The surface we are covering today runs across a strand near the start of the target, the exposed face of a helix, and the tip of a second helix. It belongs to a protein from Hahella annotated as a histone acetyltransferase HPA2/related acetyltransferase, and our sequence may be just one domain of it.

Here is the target: MSGEAEQMKFLCLKHTQADIARELYELFQSAYRVEAKLIGVEQFPPLRRTAADIMRSSTQFLGYRQVSRLVAAVEIERQGEWLSIHSLVVVPDMFRQGFANGLLEYVFTQSHQFGRAKGVKVSTAAVNAPAISLYERFGFRKVGENRTPEGISVVSFEALF

And here is the 63-residue minibinder we start from: MKKIRIRKYTFVDPENDLIKRMFVERVETDDSVGLKFLVIITDKNGKVLSVSRIFIRLPRRRQ

Folding the sequences together gives this model.
Amino acid sequence: MSGEAEQMKFLCLKHTQADIARELYELFQSAYRVEAKLIGVEQFPPLRRTAADIMRSSTQFLGYRQVSRLVAAVEIERQGEWLSIHSLVVVPDMFRQGFANGLLEYVFTQSHQFGRAKGVKVSTAAVNAPAISLYERFGFRKVGENRTPEGISVVSFEALF
Amino acid sequence: MKKIRIRKYTFVDPENDLIKRMFVERVETDDSVGLKFLVIITDKNGKVLSVSRIFIRLPRRRQ
């Protein structure tokens, strides 16, 4: 049967190393600046996260490098019976190349490696249509909506197994 | 004839000397999204440590 598999090679990132944390910081800055413009806010909380904050995080990071450039990453944490996605970012000029799909599929397999999770959680700005479309394609359901102090509407999603 | 796409991903964890290969087939219906995984984990020497088949089915939101 003819199937041409898309082959992508992802890396576990040692975010506690300063050079890796700086790469993650720069990736997050580039992606979140675009999101902040779409939302229309000057104070967008993800942009306040520093490389030092990333180095101290107890979460896991997985990323993809094109040549030497870190172009996509996911940050996850097991919280009780849930896997939480804290960040899922792709550099803006690399959209629609399957990086986010691969990272999400990896997150789903984590539910079977460390004891079966009940599901996966993620949140995004209500105006972030590309992210919402992605999560809905993967079977996430909207389970809530909140407003941040900066006036940003954030929708919460769950993929319940 | 539909083209079947099987996505292949490799995840490398050099600190633990593990390589995880994932083969993923996505199956959609009006009611659900299904993901069929074949997951092969090897050590640094290529020794197969596990082979797993995982199916995750997620219901779609009704409108």
């Amino acid at each position: 049967m003819s199937g041409e598999a898309e082959q992508m090679k992802f890396l576990c990132l040692k975010h506690t190393q300063a050079d890796i944390a700086r790469e993650l910081y720069e990736l997050f800055q580039s992606a979140y600046r675009v999101e902040a413009k779409l939302i229309g806010v000057e104070q967008f909380p993800p942009l306040r996260r520093t490389a030092a904050d990333i180095m101290r995080s107890s979460t896991q990071f997985l990323g993809y490098r094109q040549v030497s450039r870190l172009v996509a990453a996911v940050e996850i944490e097991r919280q009780g019976e849930w896997l939480s996605i804290h960040s899922l970012v792709v550099v803006p000029d690399m959209f629609r190349q399957g990086f986010a799909n691969g990272l999400l599929e990896y997150v789903f397999t984590q539910s079977h490696q460390f004891g079966r999770a009940k599901g996966v959680k993620v949140s995004t700005a209500a105006v972030n249509a590309p992210a919402i479309s992605l999560y809905e394609r993967f079977g996430f359901r909207k389970v809530g909506e909140n407003r941040t102090p900066e006036g940003i509407s954030v929708v919460s999603f769950e993929a319940l197994f | 004839m539909k083209k079947i796409r099987i996505r292949k991903y490799t995840f490398v964890d050099p600190e633990n000397d593990l390589i995880k290969r994932m083969f993923v087939e996505r199956v959609e219906t009006d009611d659900s999204v299904g993901l069929k995984f074949l997951v092969i984990i090897t050590d640094k020497n290529g020794k197969v440590l596990s082979v797993s088949r995982i199916f995750i089915r997620l219901p779609r939101r009704r409108q």

Every structure and every effect on binding you will hear about is computed, and none is measured. Each candidate is built on the best design so far, the template, and compared with it. Mutations are always in the binder.

We begin with I56→Q, on the binder's fourth strand. The starting design has no reliable pose, so we cannot say what I56 touches. When this mutation is modeled, the complex is stabilized, and we have a new template. Q56 lies against the target's F108 and F161 and hydrogen-bonds to its L160 backbone. An amide can make a directional bond that isoleucine cannot, which may help settle the pose.

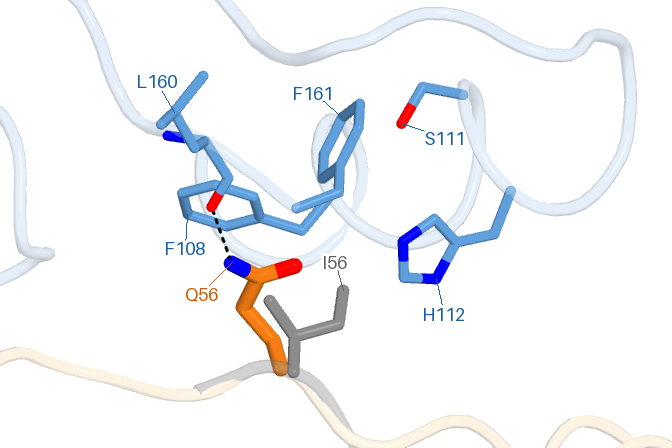
I56→Q near target F108, H112, L160 and F161, with the old side chain gray, the new one orange and target residues blue. In every panel, a dashed line is a polar contact in that particular model; only those that persist from model to model count as bonds in the text.

Next is F37→R, on the third strand, where phenylalanine rests on the target's E105, F108 and T109. Here's what it does: it raises predicted affinity greatly, and we keep it. R37 forms a salt bridge with E105 while still leaning on F108, so it probably suits a spot that is part charged, part greasy. Elsewhere, binder F11 and P14 pick up contacts, Y9 loses a hydrogen bond to E105, and Q56 gains one to the target's F138 backbone.

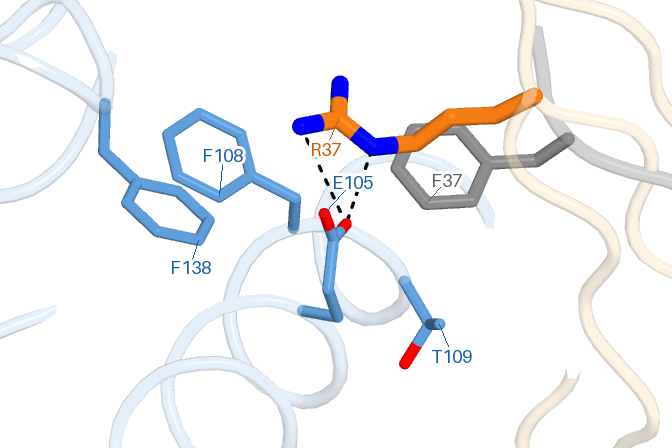
F37→R beside target E105, F108, T109 and F138.

We try K3→R, on the first strand, where lysine only grazes the target's M1. Binding holds steady, per the model, and the template stays. Arginine merely brushes M1 and S2, so this position seems peripheral.

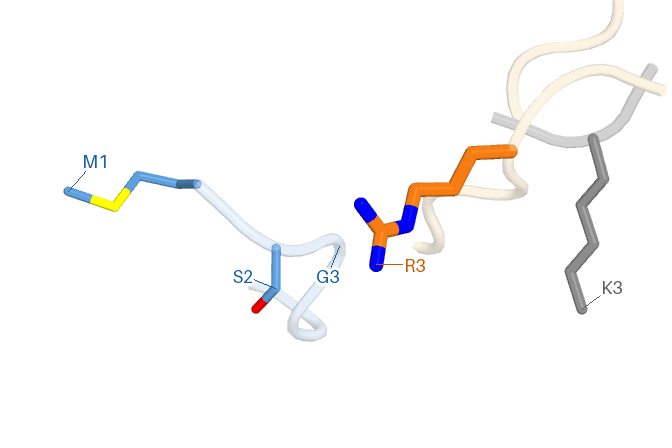
K3→R near target M1, S2 and G3, with the old binder laid onto the new pose.

Now take Y9→N + F11→M + M22→V + S52→A. Y9 sits on the target's M8, G102 and E105, and F11 nestles among F10, L62, E105, Y106 and T109. Binder M22 touches E105 and T109, and S52 touches H112. Together, the mutations are predicted to be very detrimental, so we discard them. No reliable pose remains. Losing both aromatic rings is a plausible cause, but we cannot separate the four changes.

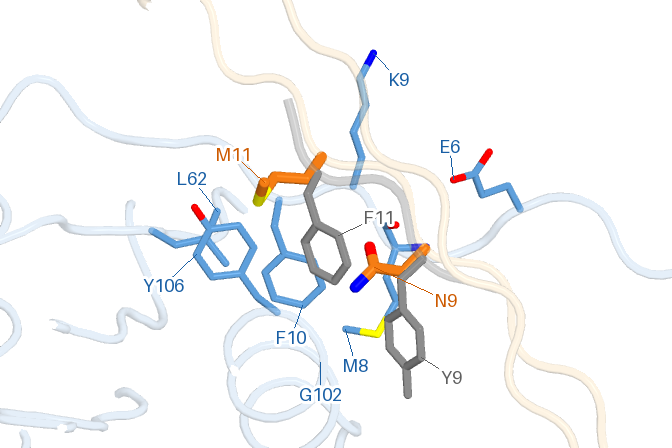
F11→M and Y9→N, laid onto the template's pose, near target M8, F10, L62, G102 and Y106.

On the third strand comes V39→L, where valine hardly reaches the target's T109. When it is modeled, the complex is stabilized, and this becomes the template. Leucine packs against T109, presumably because its extra carbon closes a gap, although binder M22 and P59 each give up some contact.

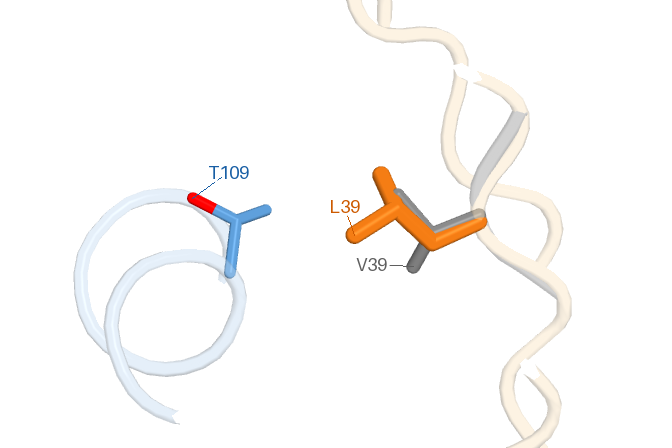
V39→L facing target T109.

Then we have L35→I + L58→I. L35 skims the target's E105, and L58 skims R137, F138 and G139. The pair raises predicted affinity, and both go forward. I35 has no consistent contact, while I58 settles onto F138 and G139. Binder R26 also gains a hydrogen bond to the R137 backbone, and Y9 and M22 add packing. A closer fit at the second helix may explain the gain, though neither mutation is tested alone.

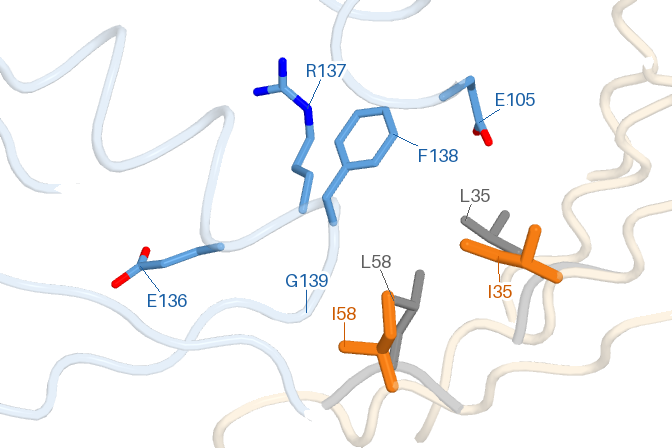
L58→I and L35→I with target E105, R137, F138 and G139.

We try V12→M + P14→L + E15→D + V24→Y. V12 pairs its backbone with the target's F10 and C12 and touches K9 and L11. P14 rests on L11, E15 makes a salt bridge with K14, and V24 meets E105. Binding drops, per the model, so we keep the template. The backbone pairing survives, and L14 and Y24 keep the old partners, but M12 lets go of K9 and D15 scarcely reaches K14. Aspartate may be too short for that salt bridge, though the other changes could matter too.

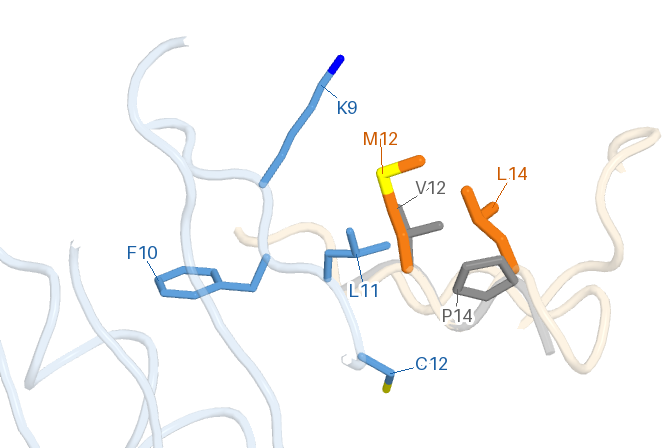
V12→M and P14→L along target K9, F10, L11 and C12.

Consider K8→Q + F11→A. Here K8 makes backbone hydrogen bonds with the target's E6 and M8 and touches Q7, while F11 fills its hollow between strand and helix. This pair is predicted to be detrimental, and we leave it behind. Q8 makes only glancing contact, and A11 retains just Y106. Emptying the hollow probably costs more than new contacts from binder K20 and L39 repay, but the lost backbone bonds may contribute.

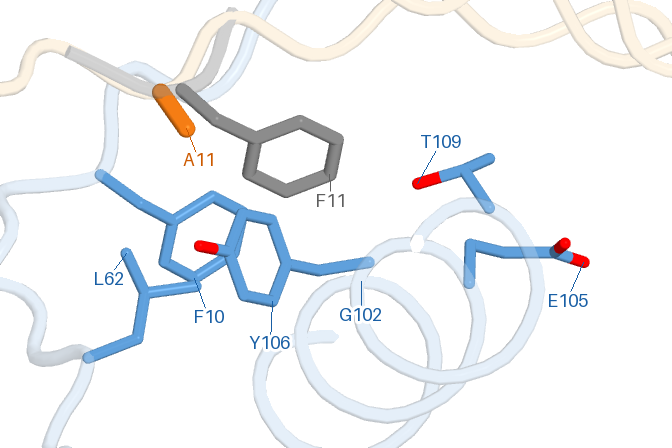
F11→A among target F10, L62, E105, Y106 and T109.

Our next candidate is N16→R + K20→L + M22→L + I54→M. N16, in a loop, has no regular partner, and K20 brushes the target's T109, Q110 and Q113. Binder M22 lies on E105 and T109, and I54 on H112. When these are modeled, the complex is stabilized, and all four enter the template. R16 now reaches the target's F114, L20 remains marginal, and L22 and M54 keep the same partners, while F11 slips off T109. Arginine against an aromatic ring is an attractive explanation, but this candidate cannot single it out.

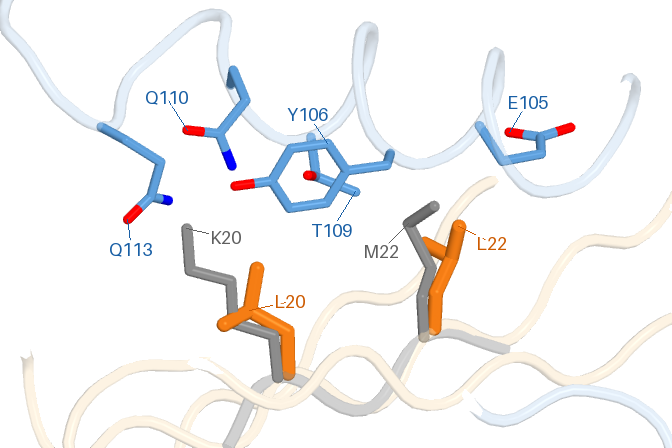
K20→L and M22→L facing target E105, Y106, T109, Q110 and Q113.

Now we change R16→L alone, at the residue lying on the target's F114. It lowers predicted affinity sharply, so arginine stays. Leucine finds no lasting contact. Binder I41 picks up F114, but L22 loses T109, R37 loses F108, and R26 comes close to the like-charged target R137. Arginine's reach and flat, charged tip seem to help hold the whole binder in place.

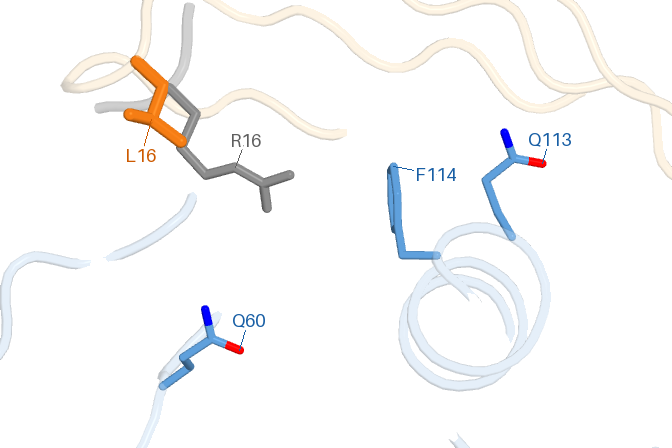
R16→L near target Q60, Q113 and F114.

We try K8→P + Y9→H. In this template K8 just grazes the target's E4 and M8, while Y9 covers M8, G102 and E105. Binding drops steeply, per the model, and we discard the pair. P8 touches Q7, and H9 holds only E105. The smaller ring covers less surface, and proline, lacking a backbone NH, may disturb the strand; either could be responsible.

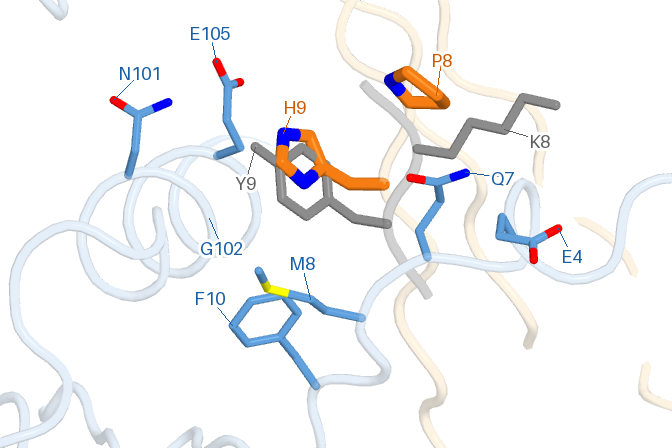
Y9→H and K8→P near target Q7, M8, G102 and E105.

Next comes K8→E + V12→L, changing that lightly engaged lysine and the valine that touches the target's K9 and L11 and pairs with its strand. The combination is predicted to be neutral, and the template stands. E8 touches Q7, and L12 loses the side-chain packing but keeps the backbone bonds to F10 and C12. That suggests the backbone matters most at position 12.

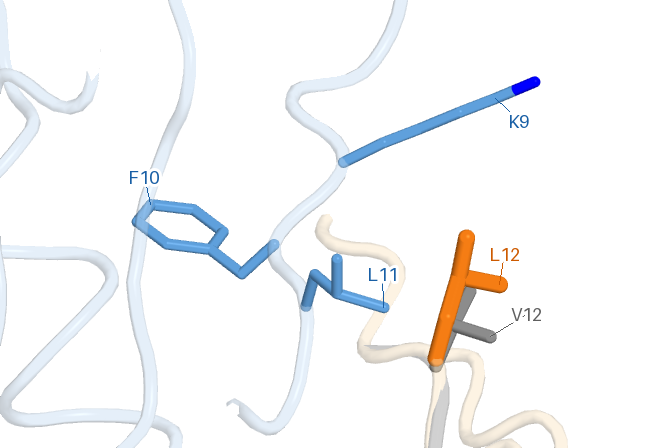
V12→L beside target K9, F10 and L11.

Take L22→I, on the second strand, where leucine lies across the target's E105 and T109. When it is modeled, the complex is strongly destabilized, so we retain leucine. Isoleucine touches the same residues, and its own contacts don't explain the drop. However, binder F11 trades E105 for G102, and R37 loses F108. Perhaps branching next to the backbone, which methionine and leucine both lack, nudges these neighbors aside.

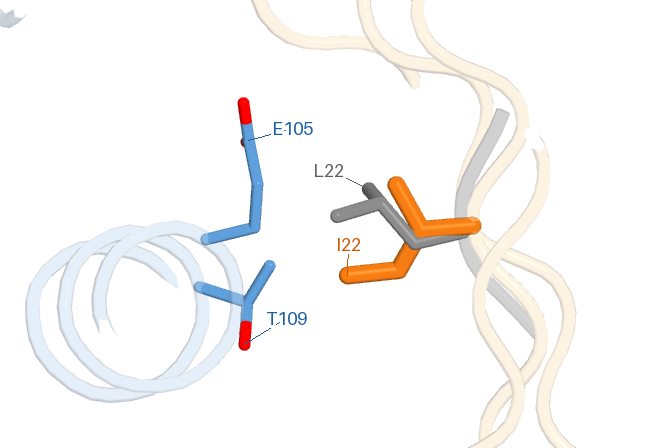
L22→I over target E105 and T109.

Now for E15→I + L39→K. E15 holds the salt bridge to the target's K14, and L39 rests on T109. These mutations lower predicted affinity drastically, and neither is kept. The model no longer finds a dependable pose. One change removes a charge pair and the other puts a charge into a packed site, so both are suspects.

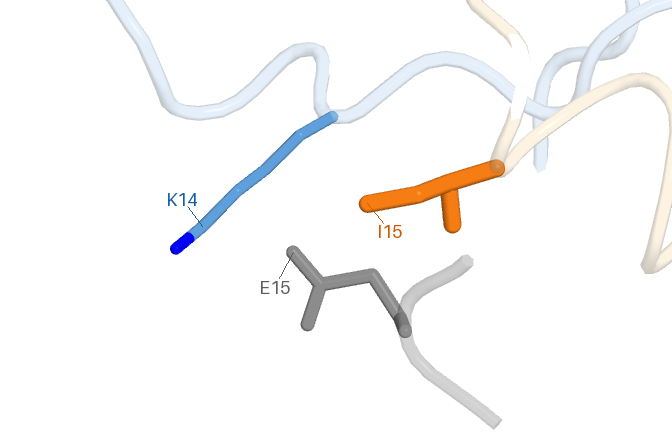
E15→I, laid onto the template's pose, beside target K14.

We try M54→F, on the fourth strand, where methionine leans on the target's H112. Binding holds steady, per the model, and methionine stays. The ring only skims F108, T109 and H112, so the extra bulk apparently buys nothing.

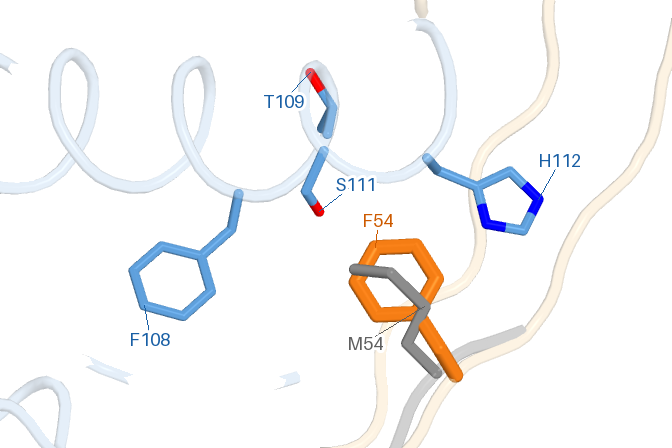
M54→F near target F108, T109, S111 and H112.

Then there is L39→I, again at the leucine touching the target's T109. It is predicted to be neutral, leaving the template unchanged. Isoleucine keeps that contact, while binder L20 gains T109 and F11 loses E105. Unlike position 22, this site seems to accept either isomer.

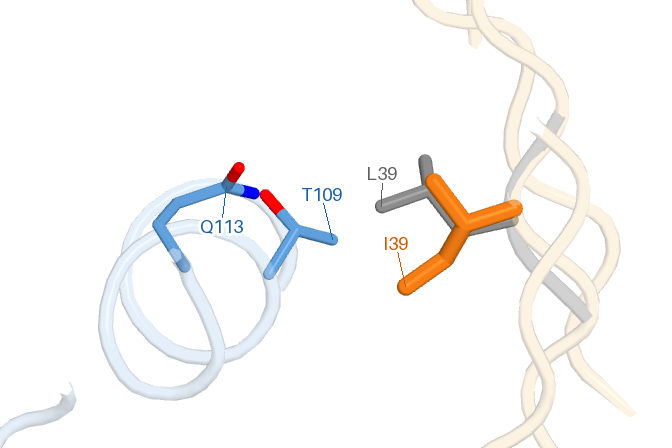
L39→I near target T109 and Q113.

The best design overall is therefore the template we reached with N16→R + K20→L + M22→L + I54→M. It also carries I56→Q, F37→R, V39→L, L35→I and L58→I. It is predicted to bind far better than the start, with a confidently modeled interface.

Here is its sequence: MKKIRIRKYTFVDPERDLILRLFVERVETDDSVGIKRLLIITDKNGKVLSVSRMFQRIPRRRQ

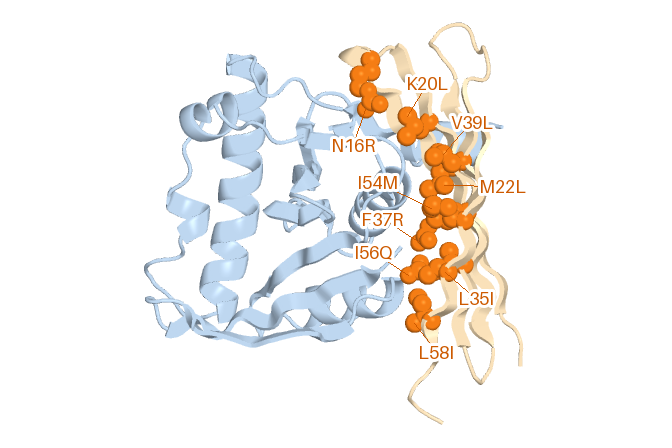
The final complex, with the target pale blue, the binder pale orange and side chains that differ from the start as orange spheres.

So what does this target want? The predictions favor a binder strand whose backbone, at positions 10 and 12, pairs with the target's M8, F10 and C12, with aromatic rings at binder 9 and 11 reaching toward the helix. They favor arginine at 37 for the target's E105, arginine at 16 for F114 and, less certainly, glutamate at 15 for K14. Over the target's T109, they favor leucine at binder 22 and leucine or isoleucine at 39. At the second helix, the favored design offers Q56 and R26 for hydrogen bonds to the target backbone, and I58 for packing.

Binder positions 3 and 54 look more forgiving. The predictions argue against isoleucine at 22, leucine at 16, and a return to phenylalanine at 37 or valine at 39. From mutations tested only in combination, they also caution against shrinking the rings at 9 and 11, proline at 8, giving up glutamate at 15, and lysine at 39.